Reading an antibody interface with a SPOR domain

The target is a SPOR domain-containing protein from Paenacidovorax monticola: MQAKRYYITVGVFADGANARKVDKQLRQAKLPTQVQTVGTNKGEYTRVRAGPFRKASEARAAARRIRAMGLEAVVFQQR

The starting antibody Fv is: VH: EVQLVQSGAEVKKPGASVKVSCKASGFTSTNSYTHWVRQRPGQGLEWIGWINTSDGNTMFDPKFQGKARITVDASISTAYLELSRLRSDDTAVYYCSRGNLAYWGQGTLVTVSS VL: AVVMTQTPLSLPVTLGQPASISCKSSQSLQFNGRHNFLNWFQQRPGQSPKRLIYLASNRASGVPDRFSGSGSGTDFTLKISRVEAEDLGVYYCWQDFFTPYTFGQGTKLEIK

In silico complex, binder last:
Amino acid sequence: MQAKRYYITVGVFADGANARKVDKQLRQAKLPTQVQTVGTNKGEYTRVRAGPFRKASEARAAARRIRAMGLEAVVFQQR
Amino acid sequence: EVQLVQSGAEVKKPGASVKVSCKASGFTSTNSYTHWVRQRPGQGLEWIGWINTSDGNTMFDPKFQGKARITVDASISTAYLELSRLRSDDTAVYYCSRGNLAYWGQGTLVTVSS
Amino acid sequence: AVVMTQTPLSLPVTLGQPASISCKSSQSLQFNGRHNFLNWFQQRPGQSPKRLIYLASNRASGVPDRFSGSGSGTDFTLKISRVEAEDLGVYYCWQDFFTPYTFGQGTKLEIK
């Protein structure tokens, strides 16, 4: 059984440059990131997430920091 | 032209291990995740897990944790699925896939029988 | 894990007629009212799966426009406007929002 993990979905980007810019901004804020392809028509749709976080409180605090940067942030739990 | 080529069919006895390879060609560095998917005879598709080939981090469906191991040899652009302590119900076709399952290997049949 | 439930599991069809397949998830797959992390796959007999739809409604490259995906949240539909012989096989929905990523049980599309 894997330990509980929390992630924050930040966005889905059709332009990879925008995904890289957001990823860099999150990494500069010392947040862990996960950047994944989610679509491949006319390029690569890219999802940017922050995480993993071990505690819900850590994820909520990180989500507030991400929103303060002007970005979307939706916390979810991995089971 | 992207391509995923898997190693050939395997026949194993219960208790043995198997290592299936998946050689990738034509992919860019931005598509770094390789997934493994199982299909038992007459059954549906089951996601096993992925490896991020850029950093070696893995994720598994809990039912494969401890059964499956995923590794990569970046020098030859090849990912591996290793299954241990094989049982008859591990008999299946095993697929590798990239691009969030946009690209699939041809599948590798692993047969486990006494 | 997120349970993906497909209906029907077997779908007999007449060539040239429409077909519709339902997929329901046990948790919402929607991000921020917009993106739904739901995919559709086709598997013809003896072949590897092929992705048809990503992000619930986007057709993958090379997929005929008779295939369309719709839905949001927990309820999703794959439609084939006019079934052709090459469309026969098994169709799977797959969610990539929550690990472990999970497939539906599959729907076998076959001739009446």

HC and LC mark the binder's heavy and light chains, each numbered sequentially; unprefixed residues are the target's. The site lies mostly on strands. Initially, LC loops meet V12, Y45, R47, R49 and F76, while HC touches R5 and Q36 through V38.

Nothing is measured in a lab: structures and outcomes alike are computed. Each variant is compared with the parent sequence, the best design so far.

Q: What happens to binding with HC N57D, HC G99F, LC Y54F and LC F97Y?

A: Predicted binding rises sharply, and all four are kept. In CDR-H2, previously idle HC position 57 now forms a salt bridge with R5. HC F99 packs against T37, T40 and N41, where glycine offered little. Framework LC F54 retains only Y45, while LC Y97 shifts its packing from F76 to R49. Individual credit is unclear.

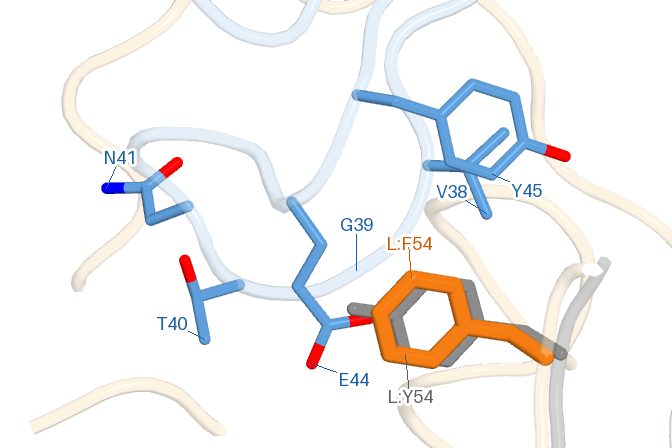
LC Y54F near target G39, N41 and Y45, with the old side chain gray, the new orange and target residues blue. Throughout, dashed lines are the polar contacts of just the one model drawn; the discussion ignores those that don't recur across predictions.

Q: Are HC F99G, HC N100D, LC F54Y and LC Y97F together deleterious?

A: Yes, severely in the prediction. Three are reversions, and HC G99 gives up the ring's packing. In CDR-H3, HC D100 gains a salt bridge to R47, but LC Y101 loses its hydrogen bond there. A new charge pair guarantees nothing.

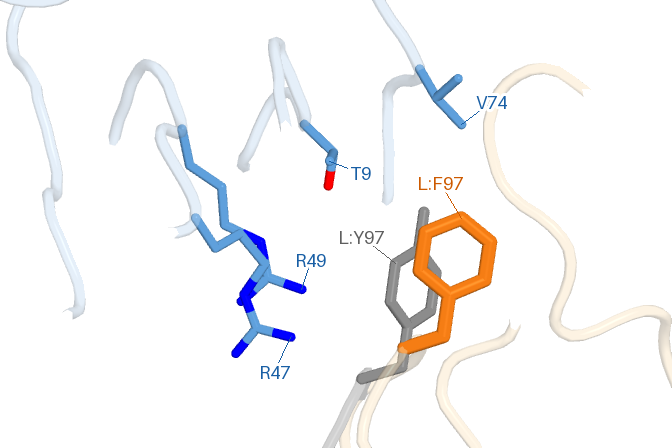
LC Y97F near target T9, R47 and R49.

Q: Could you say whether LC P100E is favourable?

A: Yes, it is predicted to be favourable, and it is kept. This CDR-L3 proline had no lasting contact. Glutamate forms a salt bridge with R79 and a backbone hydrogen bond to Q78, so both charge and a freer backbone may help.

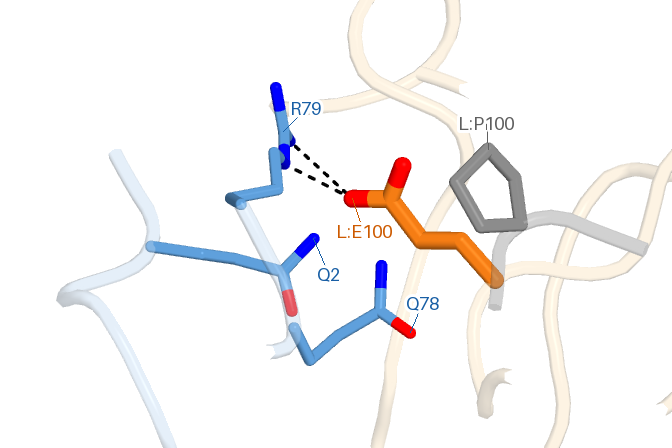
LC P100E near target Q78 and R79.

Q: Is this binder improved by LC L55T?

A: It appears not; predicted binding worsens. The CDR-L2 leucine rests against Y45, whereas threonine only grazes V38, probably being too short and polar for this patch.

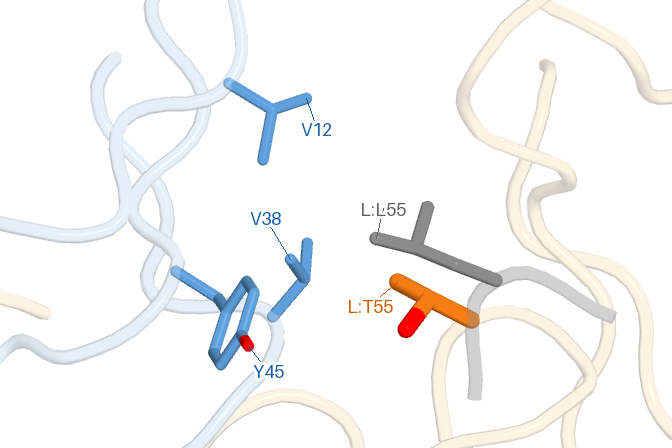
LC L55T near target V38 and Y45.

Q: Do HC F27I and LC T99V hurt binding?

A: No, predicted binding is essentially unchanged, and the parent sequence stays. Either residue at HC position 27 merely brushes N41. LC V99 preserves threonine's packing on Y7 and F76, suggesting that the lost side-chain hydrogen bond to Q78 is dispensable.

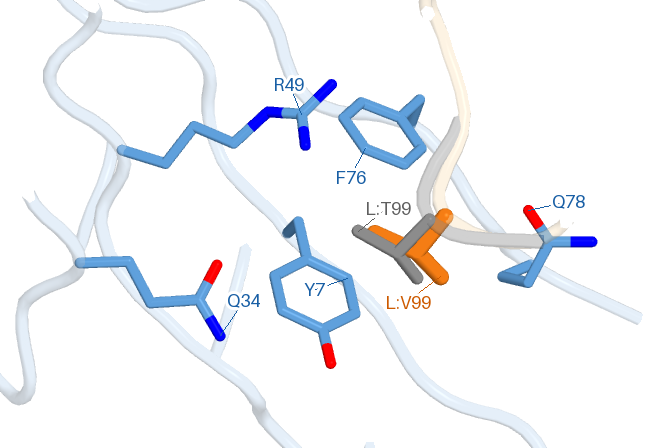
LC T99V near target Y7, F76 and Q78.

Q: What happens to binding with HC Y103F and LC F37L?

A: It likely falls a long way. HC position 103 loses its hydroxyl's bond to the N41 backbone and its packing on T40. In CDR-L1, LC L37 touches Y45 instead of T9, V12 and R47. Either loss could be responsible.

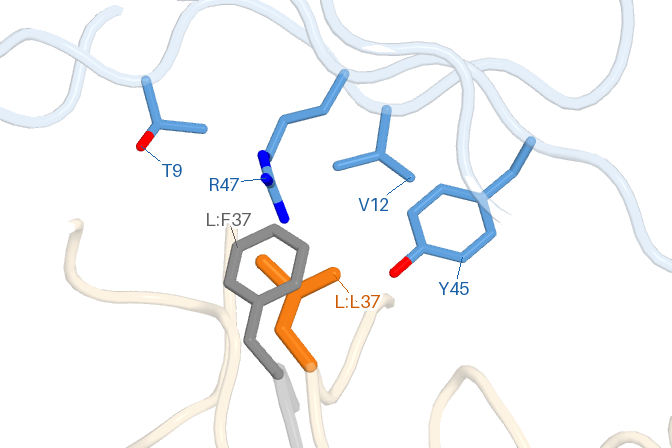
LC F37L near target T9, V12, Y45 and R47.

Q: Is LC F54V with LC Y97F deleterious?

A: Yes, predicted binding is much weaker. LC V54 leaves E44 and Y45 for V38 and T40, while LC F97 keeps its backbone bond to R49 but leaves F76. Valine may be too small to cover Y45, though neither mutation is isolated.

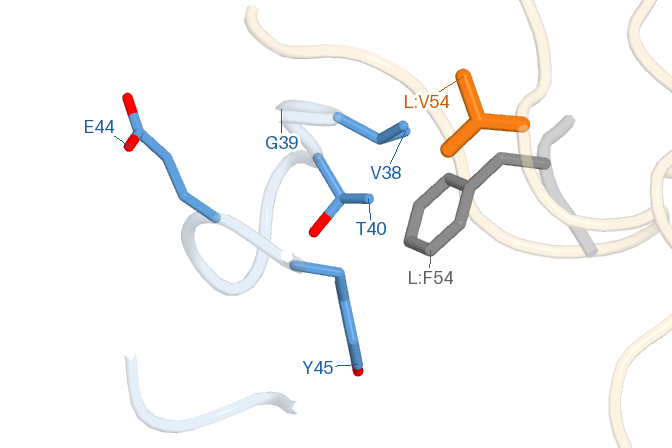
LC F54V near target V38, T40, E44 and Y45.

Q: Would LC F37L, F54Y, D96E and F98S be a favourable set?

A: No, the prediction is strongly unfavourable. LC L37 retains only V12, while LC Y54 and LC S98 keep their predecessors' partners. LC E96 still pairs with R47 and reaches Y45, but CDR-L1 loses polar links to E72. Removing two aromatic rings plausibly thins the packing.

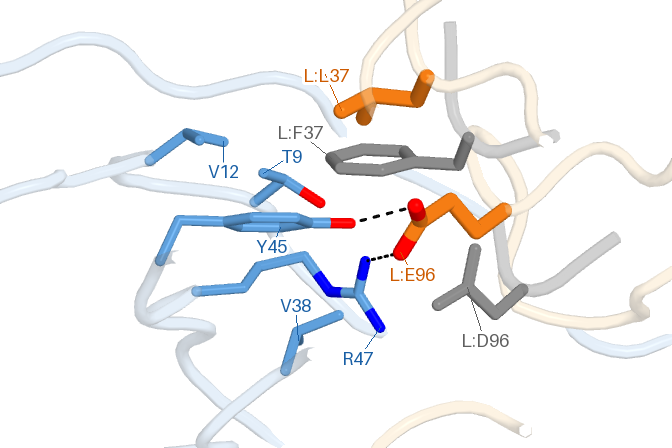
LC D96E and LC F37L near target V12, Y45 and R47.

Q: Is this binder improved by LC L55F?

A: It appears not; modelled binding worsens greatly. Phenylalanine adds V12 and V38 to leucine's Y45 contact, yet bonds to G39, E44 and E72 vanish elsewhere. The bulkier ring may push the binder out of position.

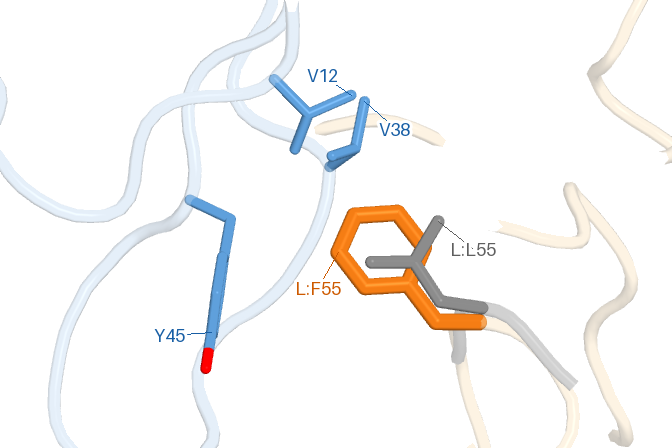
LC L55F near target V12, V38 and Y45.

Q: Do LC F31E and LC F37L hurt binding?

A: Yes, predicted binding drops. LC E31 gains a salt bridge to R49 but abandons G11, E72 and V74, and LC L37 only skims its neighbours. Charge seems a poor substitute for these rings.

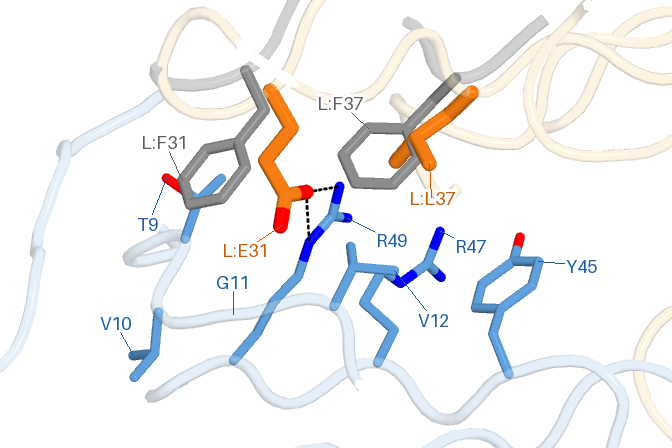
LC F31E and LC F37L near target T9, G11, V12, R47 and R49.

Q: What happens to binding with HC Y33W, HC F99G, LC F54Y and LC Y97F?

A: It likely stays put, so none is kept. HC W33 packs on Q34 and Q36 without tyrosine's hydrogen bond, HC G99 retains only a backbone bond to G39, and the LC contacts persist. These same reversions fared badly alongside HC N100D, casting suspicion on that aspartate, although tryptophan or LC E100 could be compensating here.

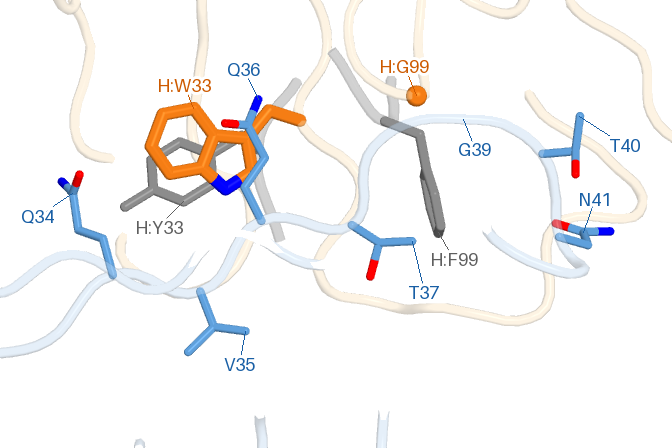
HC F99G and HC Y33W near target Q34, Q36, T37 and G39.

Q: Are HC N31D and HC Y33E deleterious?

A: No; the pair is predicted to be advantageous and joins the parent sequence. In CDR-H1, HC D31 preserves the bond to the T37 backbone, and HC E33 bonds to Q36 where tyrosine bonded to Q34. HC D57 now reaches Y7, Q34 and P52. Carboxylates accept hydrogen bonds well, which may suit this polar strand.

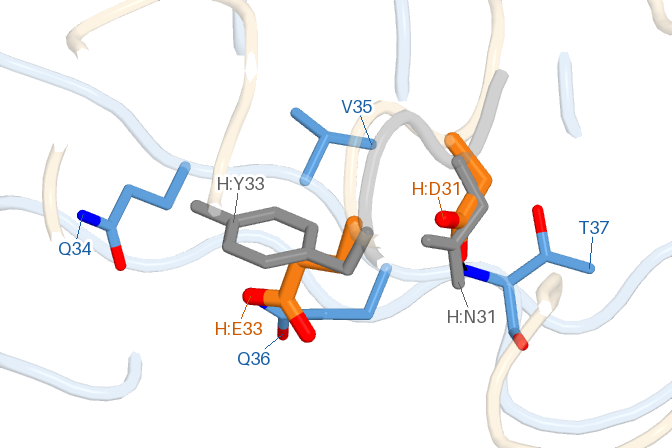
HC N31D and HC Y33E near target Q34, Q36 and T37.

Q: Could you say whether LC H35Y with LC F37W is favourable?

A: No, it is computed to be highly unfavourable. Both larger rings keep their partners, V12 for both and R47 for LC W37, which adds V38. However, HC D57 loses Y7, Q34 and P52, perhaps because extra bulk tilts the binder.

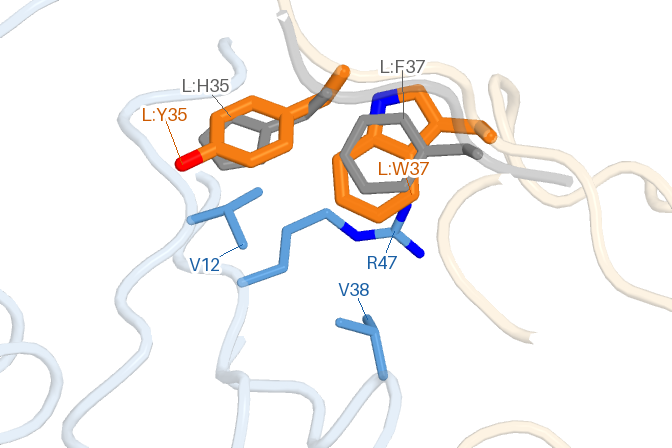
LC F37W and LC H35Y near target V12, V38 and R47.

Q: Is this binder improved by LC Y97L?

A: It appears not; predicted binding declines. Leucine touches F76, but the backbone bonds from LC positions 97 and 98 to R49 disappear. An aromatic residue may hold CDR-L3 in a better shape.

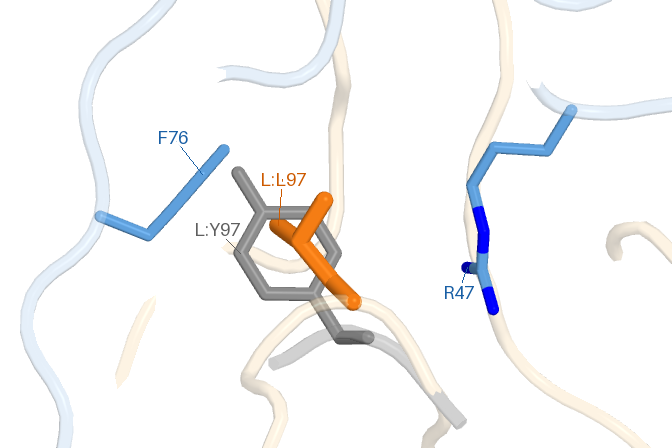
LC Y97L near target R47 and F76.

Q: Does LC L55D hurt binding?

A: Yes, predicted binding suffers badly. Aspartate keeps leucine's Y45 contact but loses V38, and probably puts an unpaired charge against a hydrophobic patch.

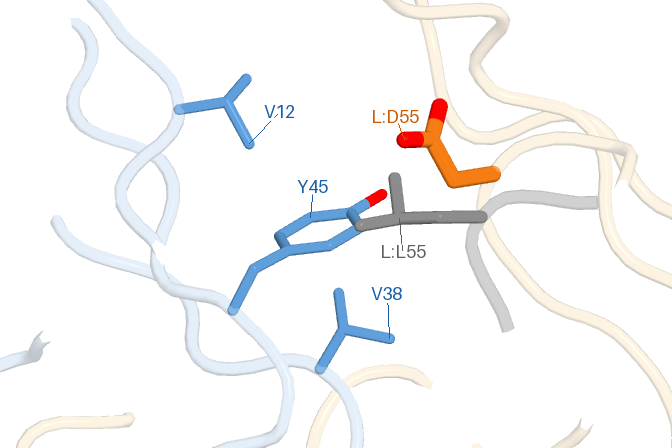
LC L55D near target V38 and Y45.

Q: What happens to binding in the LC T99N variant?

A: It likely goes down. Asparagine gains a hydrogen bond to Q34 but loses F76 and the backbone bond to R79, while HC D57 lets go of Y7, Q34 and P52. With valine tolerated earlier, a compact, beta-branched shape seems to matter.

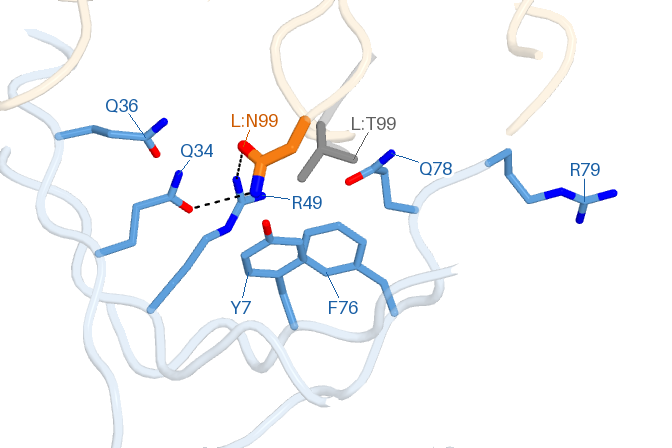
LC T99N near target Y7, Q34, F76 and R79.

Q: Are HC D31E, HC N52T, HC D57T and LC F54Y together deleterious?

A: Yes, heavily so in the prediction. All three HC positions disengage, giving up T37, Q34 and the R5 salt bridge. LC Y54 keeps Y45 but swings from G39 through N41 toward G43 and E44. The HC losses are the likelier cause, since this tyrosine also appeared in a neutral variant.

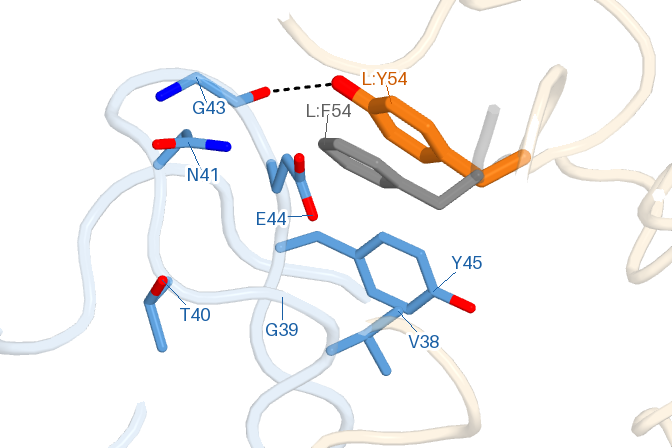
LC F54Y near target G39, T40, N41, G43, E44 and Y45.

The best design carries HC N31D, Y33E, N57D and G99F with LC Y54F, F97Y and P100E, and is predicted to bind far better than the start: VH: EVQLVQSGAEVKKPGASVKVSCKASGFTSTDSETHWVRQRPGQGLEWIGWINTSDGDTMFDPKFQGKARITVDASISTAYLELSRLRSDDTAVYYCSRFNLAYWGQGTLVTVSS VL: AVVMTQTPLSLPVTLGQPASISCKSSQSLQFNGRHNFLNWFQQRPGQSPKRLIFLASNRASGVPDRFSGSGSGTDFTLKISRVEAEDLGVYYCWQDYFTEYTFGQGTKLEIK

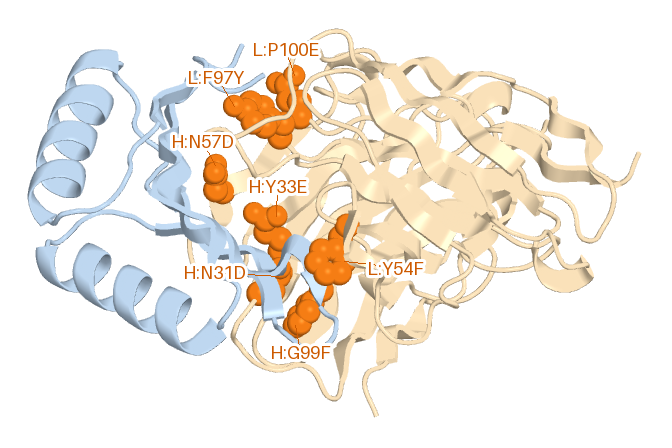
The final complex, target pale blue and binder pale orange, with side chains that differ from the start as orange spheres.

For this target, the predictions favor acidic residues around a close-fitting hydrophobic centre. Glutamate at LC 100 beside R79 is the one gain isolated to a single mutation. HC D57 facing R5, and HC D31 and E33 along Q36 and T37, have support only in combination.

The centre favors leucine at LC 55 against V38 and Y45, and a ring at LC 97, whose backbone binds R49. LC 99 suits threonine, or apparently valine, against Y7 and F76. Grouped mutations also suggest keeping phenylalanine at LC 31 and 37 over the T9 to V12 strand, and an aromatic at LC 54 beside Y45.

The predictions argue against shrinking, enlarging or charging LC 55, asparagine at LC 99 and, less certainly, bulkier CDR-L1 rings or aspartate at HC 100. An added contact is worth little when established ones are lost with it.